Target, an ArsR-family helix-turn-helix transcriptional regulator from Geotalea: MTVEEQALLIRILGHPVRLRIVTELGDRCVCVKEMWQHLCLPQAVVSQHLKVLKESGIVTARREGTRVCYSLQAELMAELVTVLSPRKVPAPCASDPSGRQ
Starting binder, a nanobody (VHH): QVQLQESGGGLVQAGGSLRLSCAASGNISSAAFLGWYRQAPGKERELVASIIGDDDIDYADSVKGRFTISRDNAKNTVYLQMNSLKPEDTAVYYCAAFVYYPGSGGGTSGTRNLYWGQGTQVTVSS

A model of the two together, with the target as the first chain:
């Protein structure tokens, strides 16, 4: 994934409702009715933002009988977390490993 | 696959207006992001207007109030209406679309790409 594509995915996540949806999903599969109940938001609002998340590939939808349930695209989310997590600095005192003095 | 082609650029005097069009060969009605970027000589490409989903529209501060992004899904086209043009608006303008194609089976990922047009020149004379 290019830096430009990563930046767009982060921009898409940069909406409070979409971020709350992602947090609600976590590592679970959540059906849409449960989701708008837990978020305390109107169905239309949740559906609007789920459409954006689905169209960007951040979430996937699966039919379970008469219900539609959503889950995060785990590999994409892991990549985005890595992008946002700065690398740890090298071990302290690489030029002075003893630290005496 | 999506191909994007901009049109409507040209030379215009300061204070004038232009309407850019971006015709798509693939379906962009389900694009997660539609945007107009511009690149002036010697500068980095910058995002000037965007649509996320149906109604999440944003503009760069430098064009806010003067530029309007819109789309016509029936014509598979994105527009940029540019009013009150300034010499500082002189740039090559690019249309971009971020499209996700879901996988066809048990896989959990599909293909996502940011597609770019070839650009159209806008020149604003003082």
């Amino acid at each position: 994934m290019t830096v430009e594509e990563q930046a767009l995915l982060i921009r898409i996540l940069g909406h409070p409702v979409r971020l709350r949806i992602v947090t609600e999903l976590g590592d679970r599969c959540v059906c849409v009715k449960e989701m708008w109940q837990h978020l305390c938001l109107p169905q239309a609002v949740v559906s609007q933002h789920l459409k954006v998340l689905k169209e960007s590939g951040i979430v996937t939808a699966r039919r379970e009988g008469t219900r539609v349930c959503y889950s995060l695209q785990a590999e994409l989310m892991a990549e985005l977390v890595t992008v946002l997590s700065p690398r740890k600095v090298p071990a302290p005192c690489a030029s002075d490993p003893s630290g005496r003095q | 696959q999506v191909q994007l082609q901009e049109s409507g650029g040209g030379l215009v005097q300061a204070g004038g207006s232009l309407r850019l069009s971006c015709a798509a060969s693939g379906n962009i009605s389900s694009a997660a992001f539609l945007g107009w970027y511009r690149q002036a000589p010697g500068k980095e490409r910058e995002l000037v207007a965007s649509i996320i989903g149906d109604d999440d529209i944003d503009y760069a501060d430098s064009v806010k109030g003067r530029f309007t992004i819109s789309r016509d899904n029936a014509k598979n086209t994105v527009y940029l209406q540019m009013n009150s043009l300034k010499p500082e608006d002189t740039a090559v303008y690019y249309c971009a679309a971020f499209v996700y194609y879901p996988g066809s089976g048990g896989g959990t990922s599909g293909t996502r790409n940011l597609y770019w047009g070839q650009g159209t020149q806008v020149t604003v004379s003082s």

Where does this nanobody sit, and what holds it there? Residues are numbered sequentially along each chain shown. No complex here has been measured: the structures are computed, and each effect on binding is judged from the modelled complex and how its interface scores.

The site on the target mixes greasy and charged surface. L8, L9 and I12 offer hydrophobic contact, with L76 nearby. Around them stand acids (E4, E5, E55, E75) and bases (R11, R18, K51). In the starting model, F98 and L114 of the binder's CDR3 cover the leucines, and F33 of CDR1 joins them at L8. The acids of CDR2 face the bases: D54 pairs with K51, D56 with R18 and D58 with R11. Binder Y100 and R112 reach the stretch around S56 and G57, while S30 and A32 lie against E55.

Each mutant below is compared with the parent sequence, meaning the best design up to that point. Substitutions enter the parent only when the mutant is predicted to bind better.

## Mutant 1: G53→N, F98→Y, S109→N

What happens when CDR2 gains an amide at 53, and CDR3 gains a hydroxyl at 98 and an amide at 109?

Result: this mutant is less likely to bind, by the model, and the parent stays. N53 now rests against target V52, which G53 only grazed. Y98 keeps L8 and L9 but trades E5 for S56, and N109 loses the light contact S109 had with Q73 and E75. Elsewhere, D54 loses its salt bridge with K51. That lost charge pairing may contribute, but three substitutions came together and none can be blamed alone.

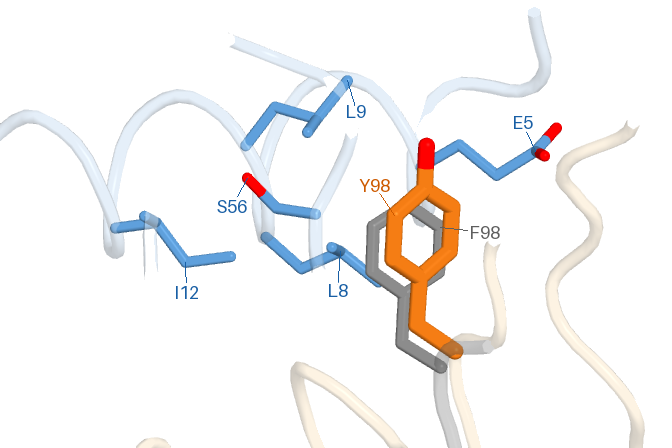
Close-up of F98→Y, with the old side chain in gray, the new one in orange and target residues E5, L8, L9, I12 and S56 in blue. Each close-up shows one of several predicted models, with close polar atoms joined by dashes; only those that persist from model to model count as bonds in the text.

## Mutant 2: A31→S, F98→Y, S109→T

Does tyrosine at 98 fare differently beside a serine at 31 in CDR1 and a threonine at 109?

Result: predicted binding is far weaker, so the parent is unchanged. S31 settles against K51 and V52, where A31 only brushed E55. Y98 again gives up E5 for S56, and T109 keeps just a faint contact with Q73. The unedited A32 loses both E55 and S56, and I52 shifts from R11 to V52. The CDR1 contacts have evidently rearranged, though the model cannot say which substitution is responsible.

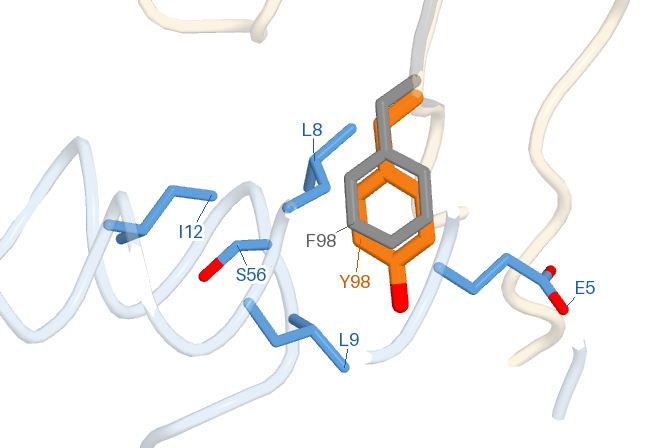
Close-up of F98→Y, with target residues E5, L8, L9, I12 and S56.

## Mutant 3: D56→I

D56 lies in CDR2. Can a greasy side chain replace its acid?

Result: the predicted effect is negative, and D56 remains. The aspartate forms a salt bridge with target R18; the isoleucine merely skims R18, Q48, H49 and V52. The likely reason is charge, since isoleucine has none to offer an arginine.

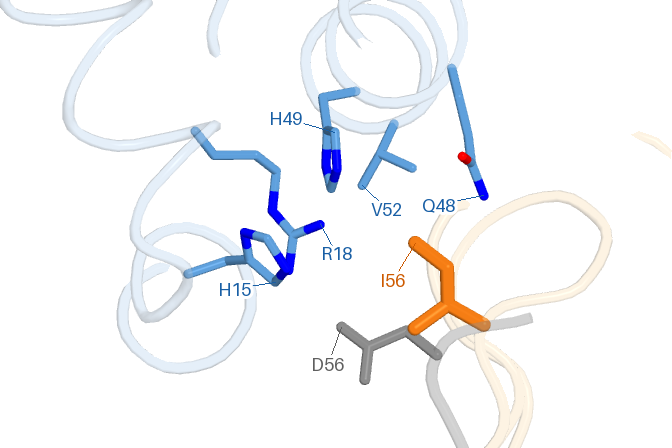
Close-up of D56→I, with target residues H15, R18, Q48, H49 and V52.

## Mutant 4: S30→N, F98→K, T108→L

Target E5 is an acid close to position 98. Would a lysine there help, alongside N30 in CDR1 and L108 in CDR3?

Result: this mutant is predicted to bind worse, and nothing is carried forward. K98 does form a salt bridge with E5 while still lying on L8, L9 and S56, and N30 adds a hydrogen bond to K51. Against that, L108 loses the backbone hydrogen bond T108 made to Q73, and the binder's D55 and D56 let go of Q48 and R18. The new charge pair may not repay those losses, but the three changes cannot be separated.

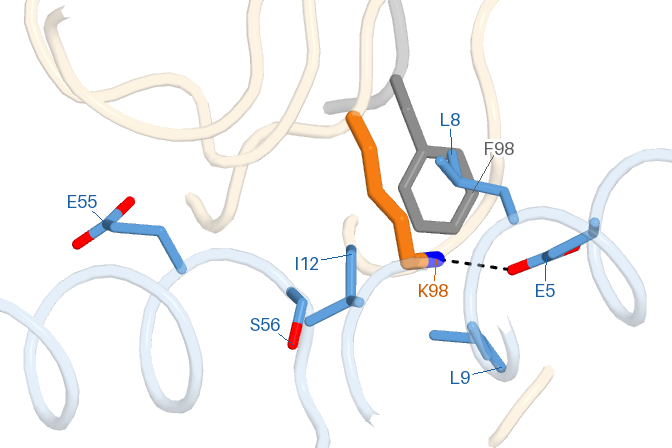
Close-up of F98→K, with target residues E5, L8, L9, I12, E55 and S56.

## Mutant 5: T108→Q

How much does T108, at the CDR3 edge, matter by itself?

Result: predicted affinity is essentially unchanged, so the parent stands. T108 gives a backbone hydrogen bond to target Q73; Q108 loses it and only grazes Q73 and E75. This bond is probably worth little in the model.

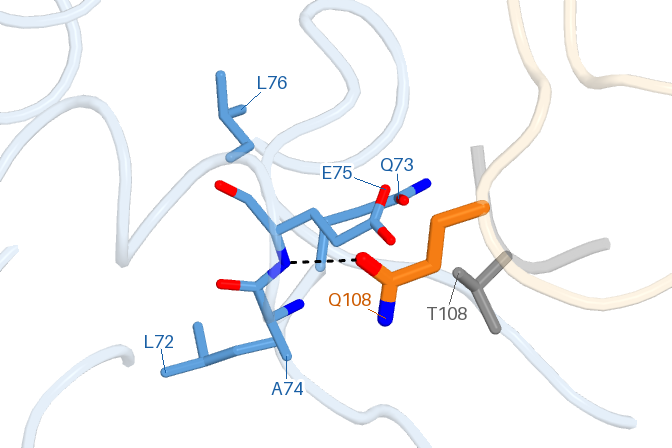
Close-up of T108→Q, with target residues L72, Q73, A74, E75 and L76.

## Mutant 6: D56→E

If the acid at 56 is kept but made one carbon longer, does anything change?

Result: this mutant is more likely to bind, by the model, and E56 enters the parent sequence. The salt bridge with R18 is present before and after, while the neighboring D55 loses its hydrogen bond to Q48. The listed contacts therefore don't explain the gain; perhaps the longer acid simply suits R18 better.

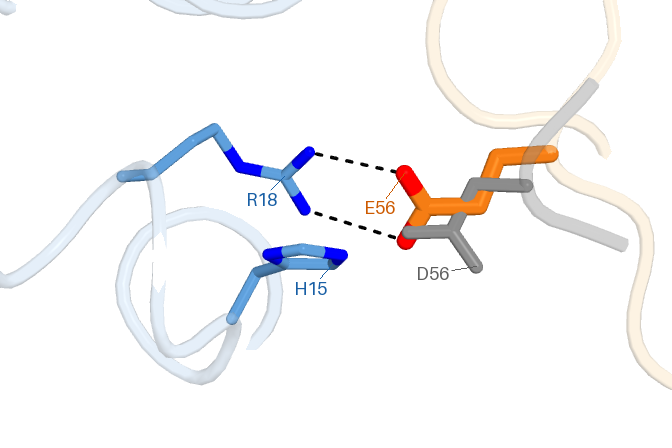
Close-up of D56→E, with target residues H15 and R18.

## Mutant 7: Y100→I

Y100 is a CDR3 aromatic. Will a branched aliphatic do its job?

Result: predicted binding is weaker, and Y100 is retained. In the current parent, the tyrosine lies on S56 and G57 and hydrogen-bonds to Q73. I100 covers E55, S56 and G57, so it still makes contact, but the hydrogen bond is gone. Its loss is a plausible reason, as an isoleucine side chain cannot form one.

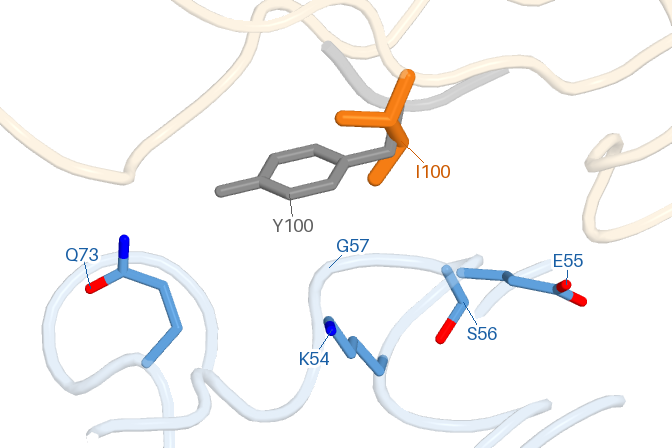
Close-up of Y100→I, with target residues K54, E55, S56, G57 and Q73.

## Mutant 8: F33→I

Does F33 in CDR1 need its ring?

Result: the mutant is predicted to bind worse, so F33 stays. Yet I33 touches both L8 and I12, where phenylalanine touched L8 alone, and S50 and D55 gain hydrogen bonds to R11 and Q48. Nothing in these contacts accounts for the drop.

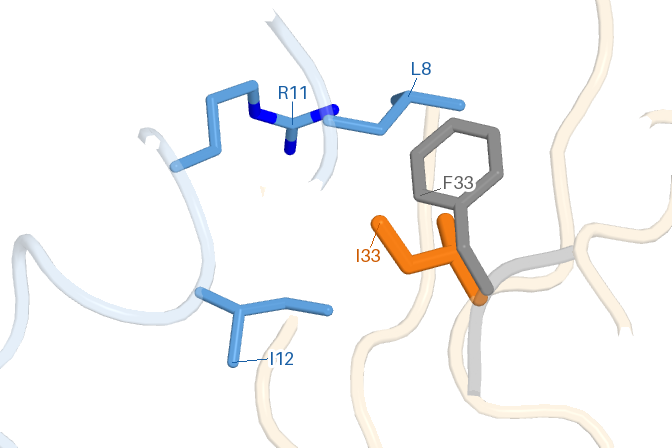
Close-up of F33→I, with target residues L8, R11 and I12.

## Mutant 9: F98→V

What if the large ring at 98 becomes a small aliphatic, with nothing else altered?

Result: predicted affinity is lower, and F98 is kept. Phenylalanine covers E5, L8 and L9, while V98 has only slight contact with L8. New contacts from L47 to R11 and from W116 to E4 don't make up for it. Valine is probably too small to cover this greasy patch.

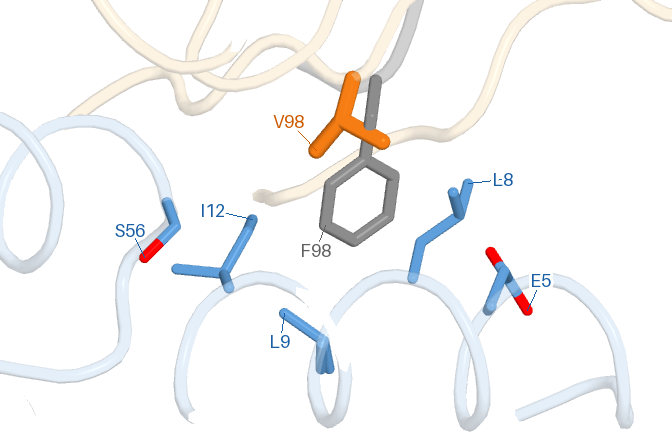
Close-up of F98→V, with target residues E5, L8, L9, I12 and S56.

## Mutant 10: S109→P

Can CDR3 accept a proline at 109?

Result: the model sees practically no difference, and the parent is not replaced. S109 grazes Q73 and E75, and P109 has no lasting contact with the target. So little was there to lose that a neutral outcome is unsurprising.

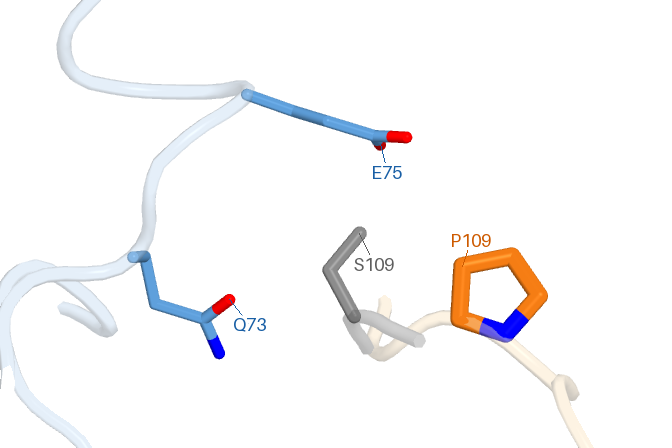
Close-up of S109→P, with target residues Q73 and E75.

## Mutant 11: A32→R

A32 in CDR1 sits beside target E55. Would a long basic side chain exploit that acid?

Result: predicted binding is far weaker, and alanine remains. R32 does form a salt bridge with E55, but it loses the contact with S56 and comes near K51, which is also positive. Repulsion between the two bases may outweigh the attraction.

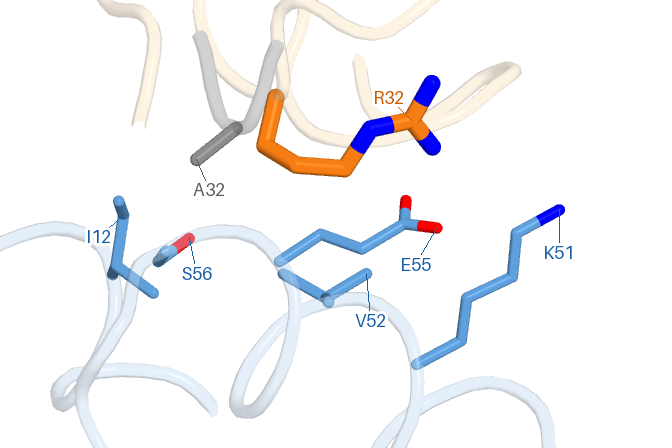
Close-up of A32→R, with target residues I12, K51, V52, E55 and S56.

## Mutant 12: F33→V

At position 33, what does a still smaller aliphatic do?

Result: predicted binding holds level, so the parent keeps F33. V33 touches L8 and I12, the same pair that isoleucine reached. The contacts don't reveal why valine is tolerated when isoleucine is not, so only a modest conclusion is safe: the ring is not strictly required here.

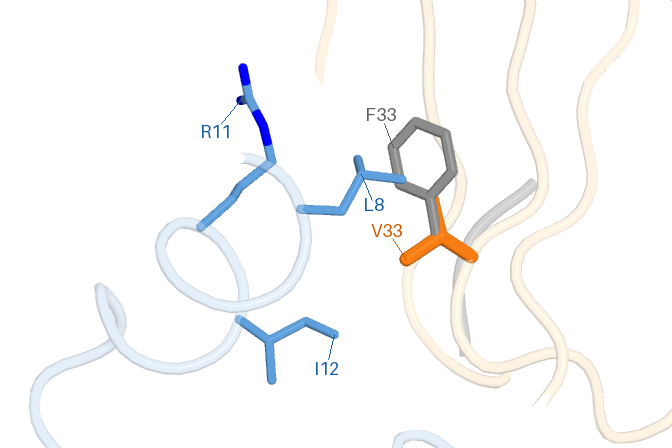
Close-up of F33→V, with target residues L8, R11 and I12.

## Mutant 13: D58→P

D58 closes the run of CDR2 acids. Is it dispensable?

Result: the predicted effect is negative, and D58 stays. Its salt bridge with R11 in the starting model has relaxed to a light touch in the current parent; P58 has no steady contact at all, and I52 loses I12. Removing a negative charge near an arginine is a likely cost.

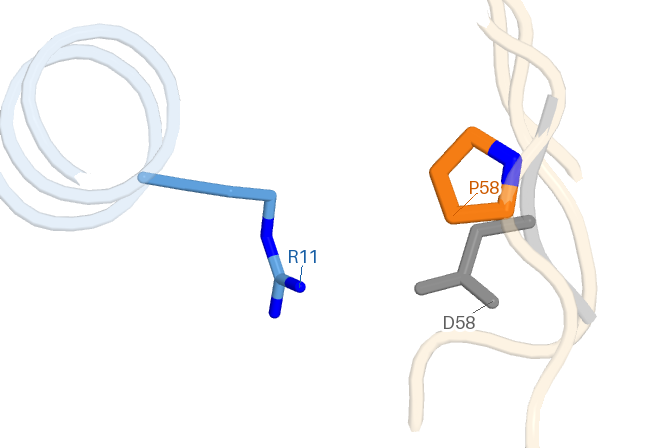
Close-up of D58→P, with target residue R11.

## Mutant 14: F33→W, I52→P, L114→S

Three hydrophobic positions change together, one in each CDR. Can the interface absorb that?

Result: this mutant is far less likely to bind, by the model, and the parent is untouched. In the parent, F33 meets L8, I52 meets R11 and I12, and L114 meets E4, E5 and L8. For the mutant, the model does not settle on a trustworthy placement, so its contacts cannot be read and no single substitution can be faulted.

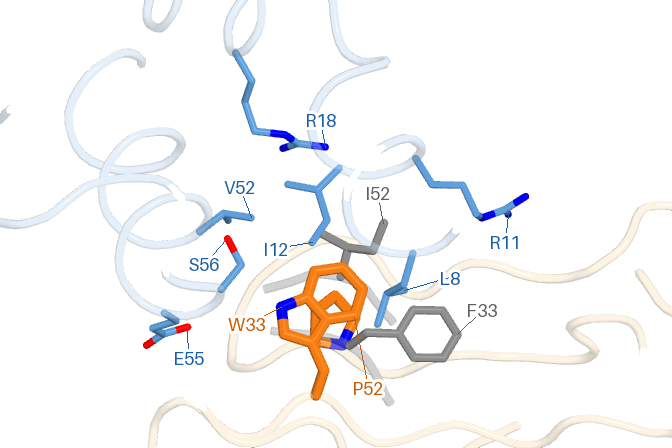
Close-up of F33→W and I52→P, with target residues L8, R11, I12, R18, V52, E55 and S56.

## Mutant 15: S30→K

Would a lysine at 30, in CDR1, pair with target E55?

Result: predicted affinity stays about where it was, and S30 is kept. Serine rests against E55; K30 only skims it, and no salt bridge appears. Opposite charges nearby evidently do not guarantee a pairing.

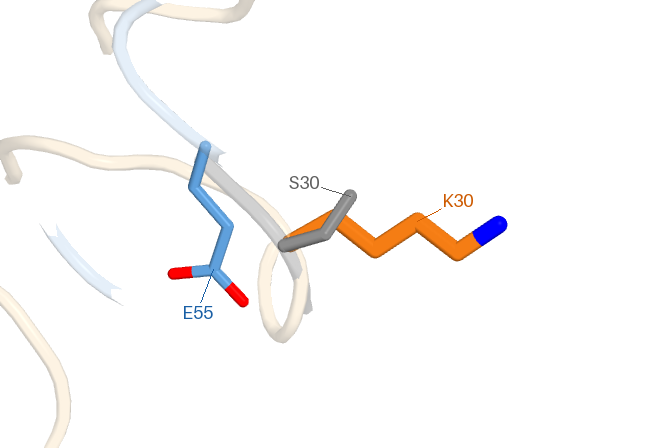
Close-up of S30→K, with target residue E55.

## Mutant 16: R112→Y

R112, in CDR3, touches both greasy and polar surface. Could an aromatic serve both?

Result: predicted binding is stronger, and Y112 joins the parent. Arginine lies on M1 and L76, and its side chain hydrogen-bonds to the backbone of S56 and G57. Tyrosine keeps the S56 bond, gives up the one to G57, and covers L9 and S56 as well as M1 and L76. Its ring probably suits the hydrophobic part of this surface better than a charged chain does.

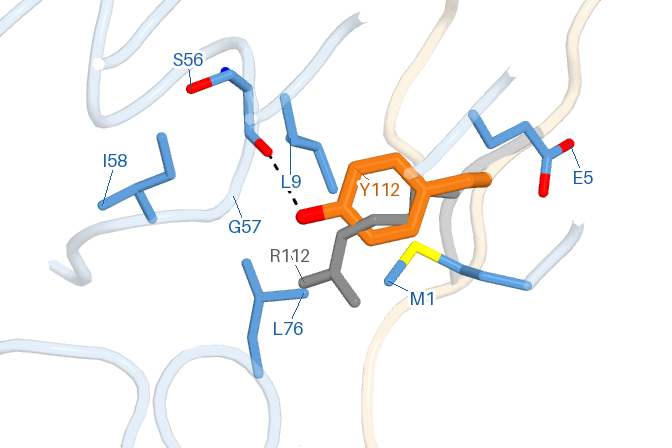
Close-up of R112→Y, with target residues M1, E5, L9, S56, G57, I58 and L76.

## Mutant 17: A32→P, S109→T, N113→G

What do a proline in CDR1 and two small changes in CDR3 do together?

Result: the mutant is predicted to bind better, and all three substitutions enter the parent. P32 reaches I12, E55 and S56, where A32 met only S56. T109 keeps the hydrogen bond to E75, and G113 still just grazes E5. F98 also gains I12, and Y100 gains E55. The wider contact at 32 is the clearest difference, but the trio was never split, so the credit remains shared.

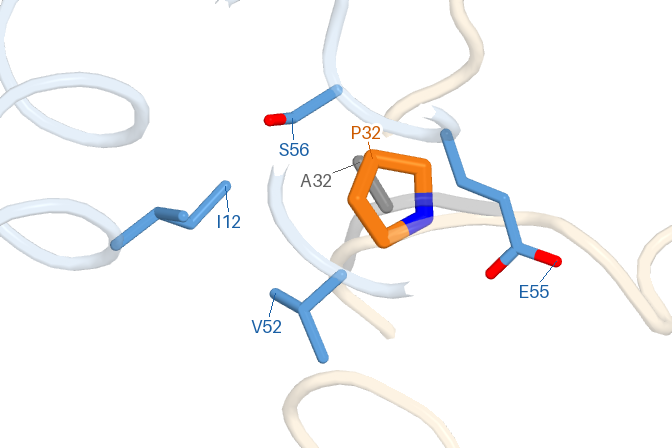
Close-up of A32→P, with target residues I12, V52, E55 and S56.

## Mutant 18: Y100→V

With its surroundings altered, does position 100 now accept an aliphatic?

Result: predicted affinity is lower, and Y100 stays. Tyrosine covers E55, S56 and G57; V100 keeps only S56. Y112 loses its contact and hydrogen bond with S56 too, although L114 gains a backbone hydrogen bond to E5. Valine is probably too small to fill the tyrosine's place.

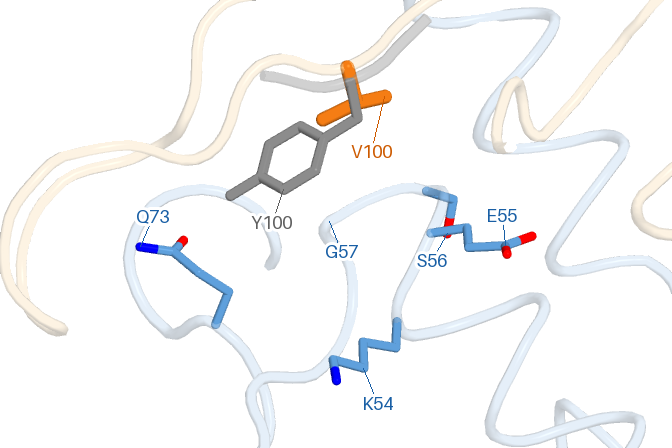
Close-up of Y100→V, with target residues K54, E55, S56, G57 and Q73.

## Mutant 19: S30→G, P32→I, G53→N

Can isoleucine stand in for P32 while S30 is stripped to glycine and G53 becomes asparagine?

Result: the model predicts weaker binding, and the parent holds. I32 touches the same I12, E55 and S56 as proline, and N53 gains V52 and a hydrogen bond to E55. But G30 loses E55, F98 loses I12 and Y100 loses E55. The reduced contact may matter; which substitution causes it is unresolved.

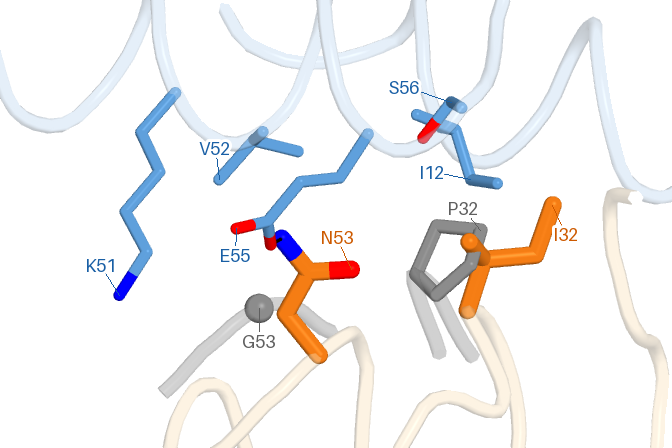
Close-up of P32→I and G53→N, with target residues I12, K51, V52, E55 and S56.

## The final design

The best design is the parent left standing, mutant 17. It carries A32→P, D56→E, S109→T, R112→Y and N113→G, and is predicted to bind far better than the starting sequence.

Final binder: QVQLQESGGGLVQAGGSLRLSCAASGNISSAPFLGWYRQAPGKERELVASIIGDDEIDYADSVKGRFTISRDNAKNTVYLQMNSLKPEDTAVYYCAAFVYYPGSGGGTTGTYGLYWGQGTQVTVSS

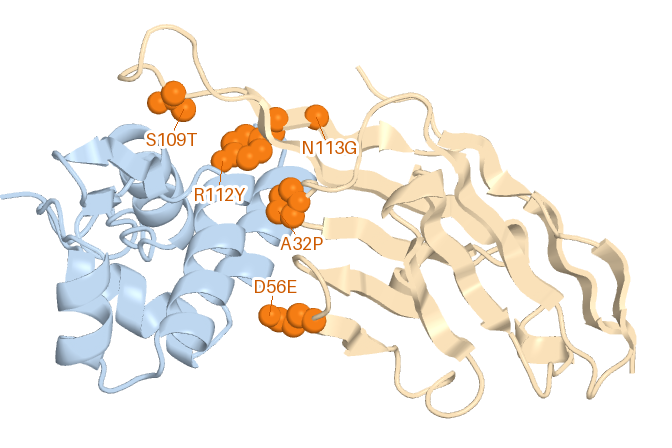
The whole final complex, with the target in pale blue, the binder in pale orange and the side chains that differ from the start as orange spheres.

## What this target asks of a binder

The predictions favor a large aromatic at binder position 98, over target L8 and L9. Valine alone is worse there, and tyrosine and lysine appear only in mutants that do worse, though always with other changes. Position 100 favors tyrosine near E55, S56 and G57, since isoleucine and valine each lower the prediction. Position 112 favors tyrosine over arginine, combining greasy contact with a hydrogen bond to the backbone of S56.

CDR2 should stay acidic where it meets the target's bases. Glutamate at 56 is preferred to aspartate, and isoleucine is worse; at 58, replacing the acid with proline also costs. D54, opposite K51, was never varied, so its value is only inferred.

Position 32 seems to want something compact. Proline arrives in a favorable trio, while arginine, near K51, is strongly disfavored. Position 33 accepts phenylalanine or valine but not isoleucine, for reasons the contacts leave open. Positions 30, 108 and 109 look forgiving, since K30, Q108 and P109 each change little alone.

What the predictions advise against, then, is giving up the acids facing R18 and R11, shrinking the aromatics at 98 and 100, and placing a positive charge at 32.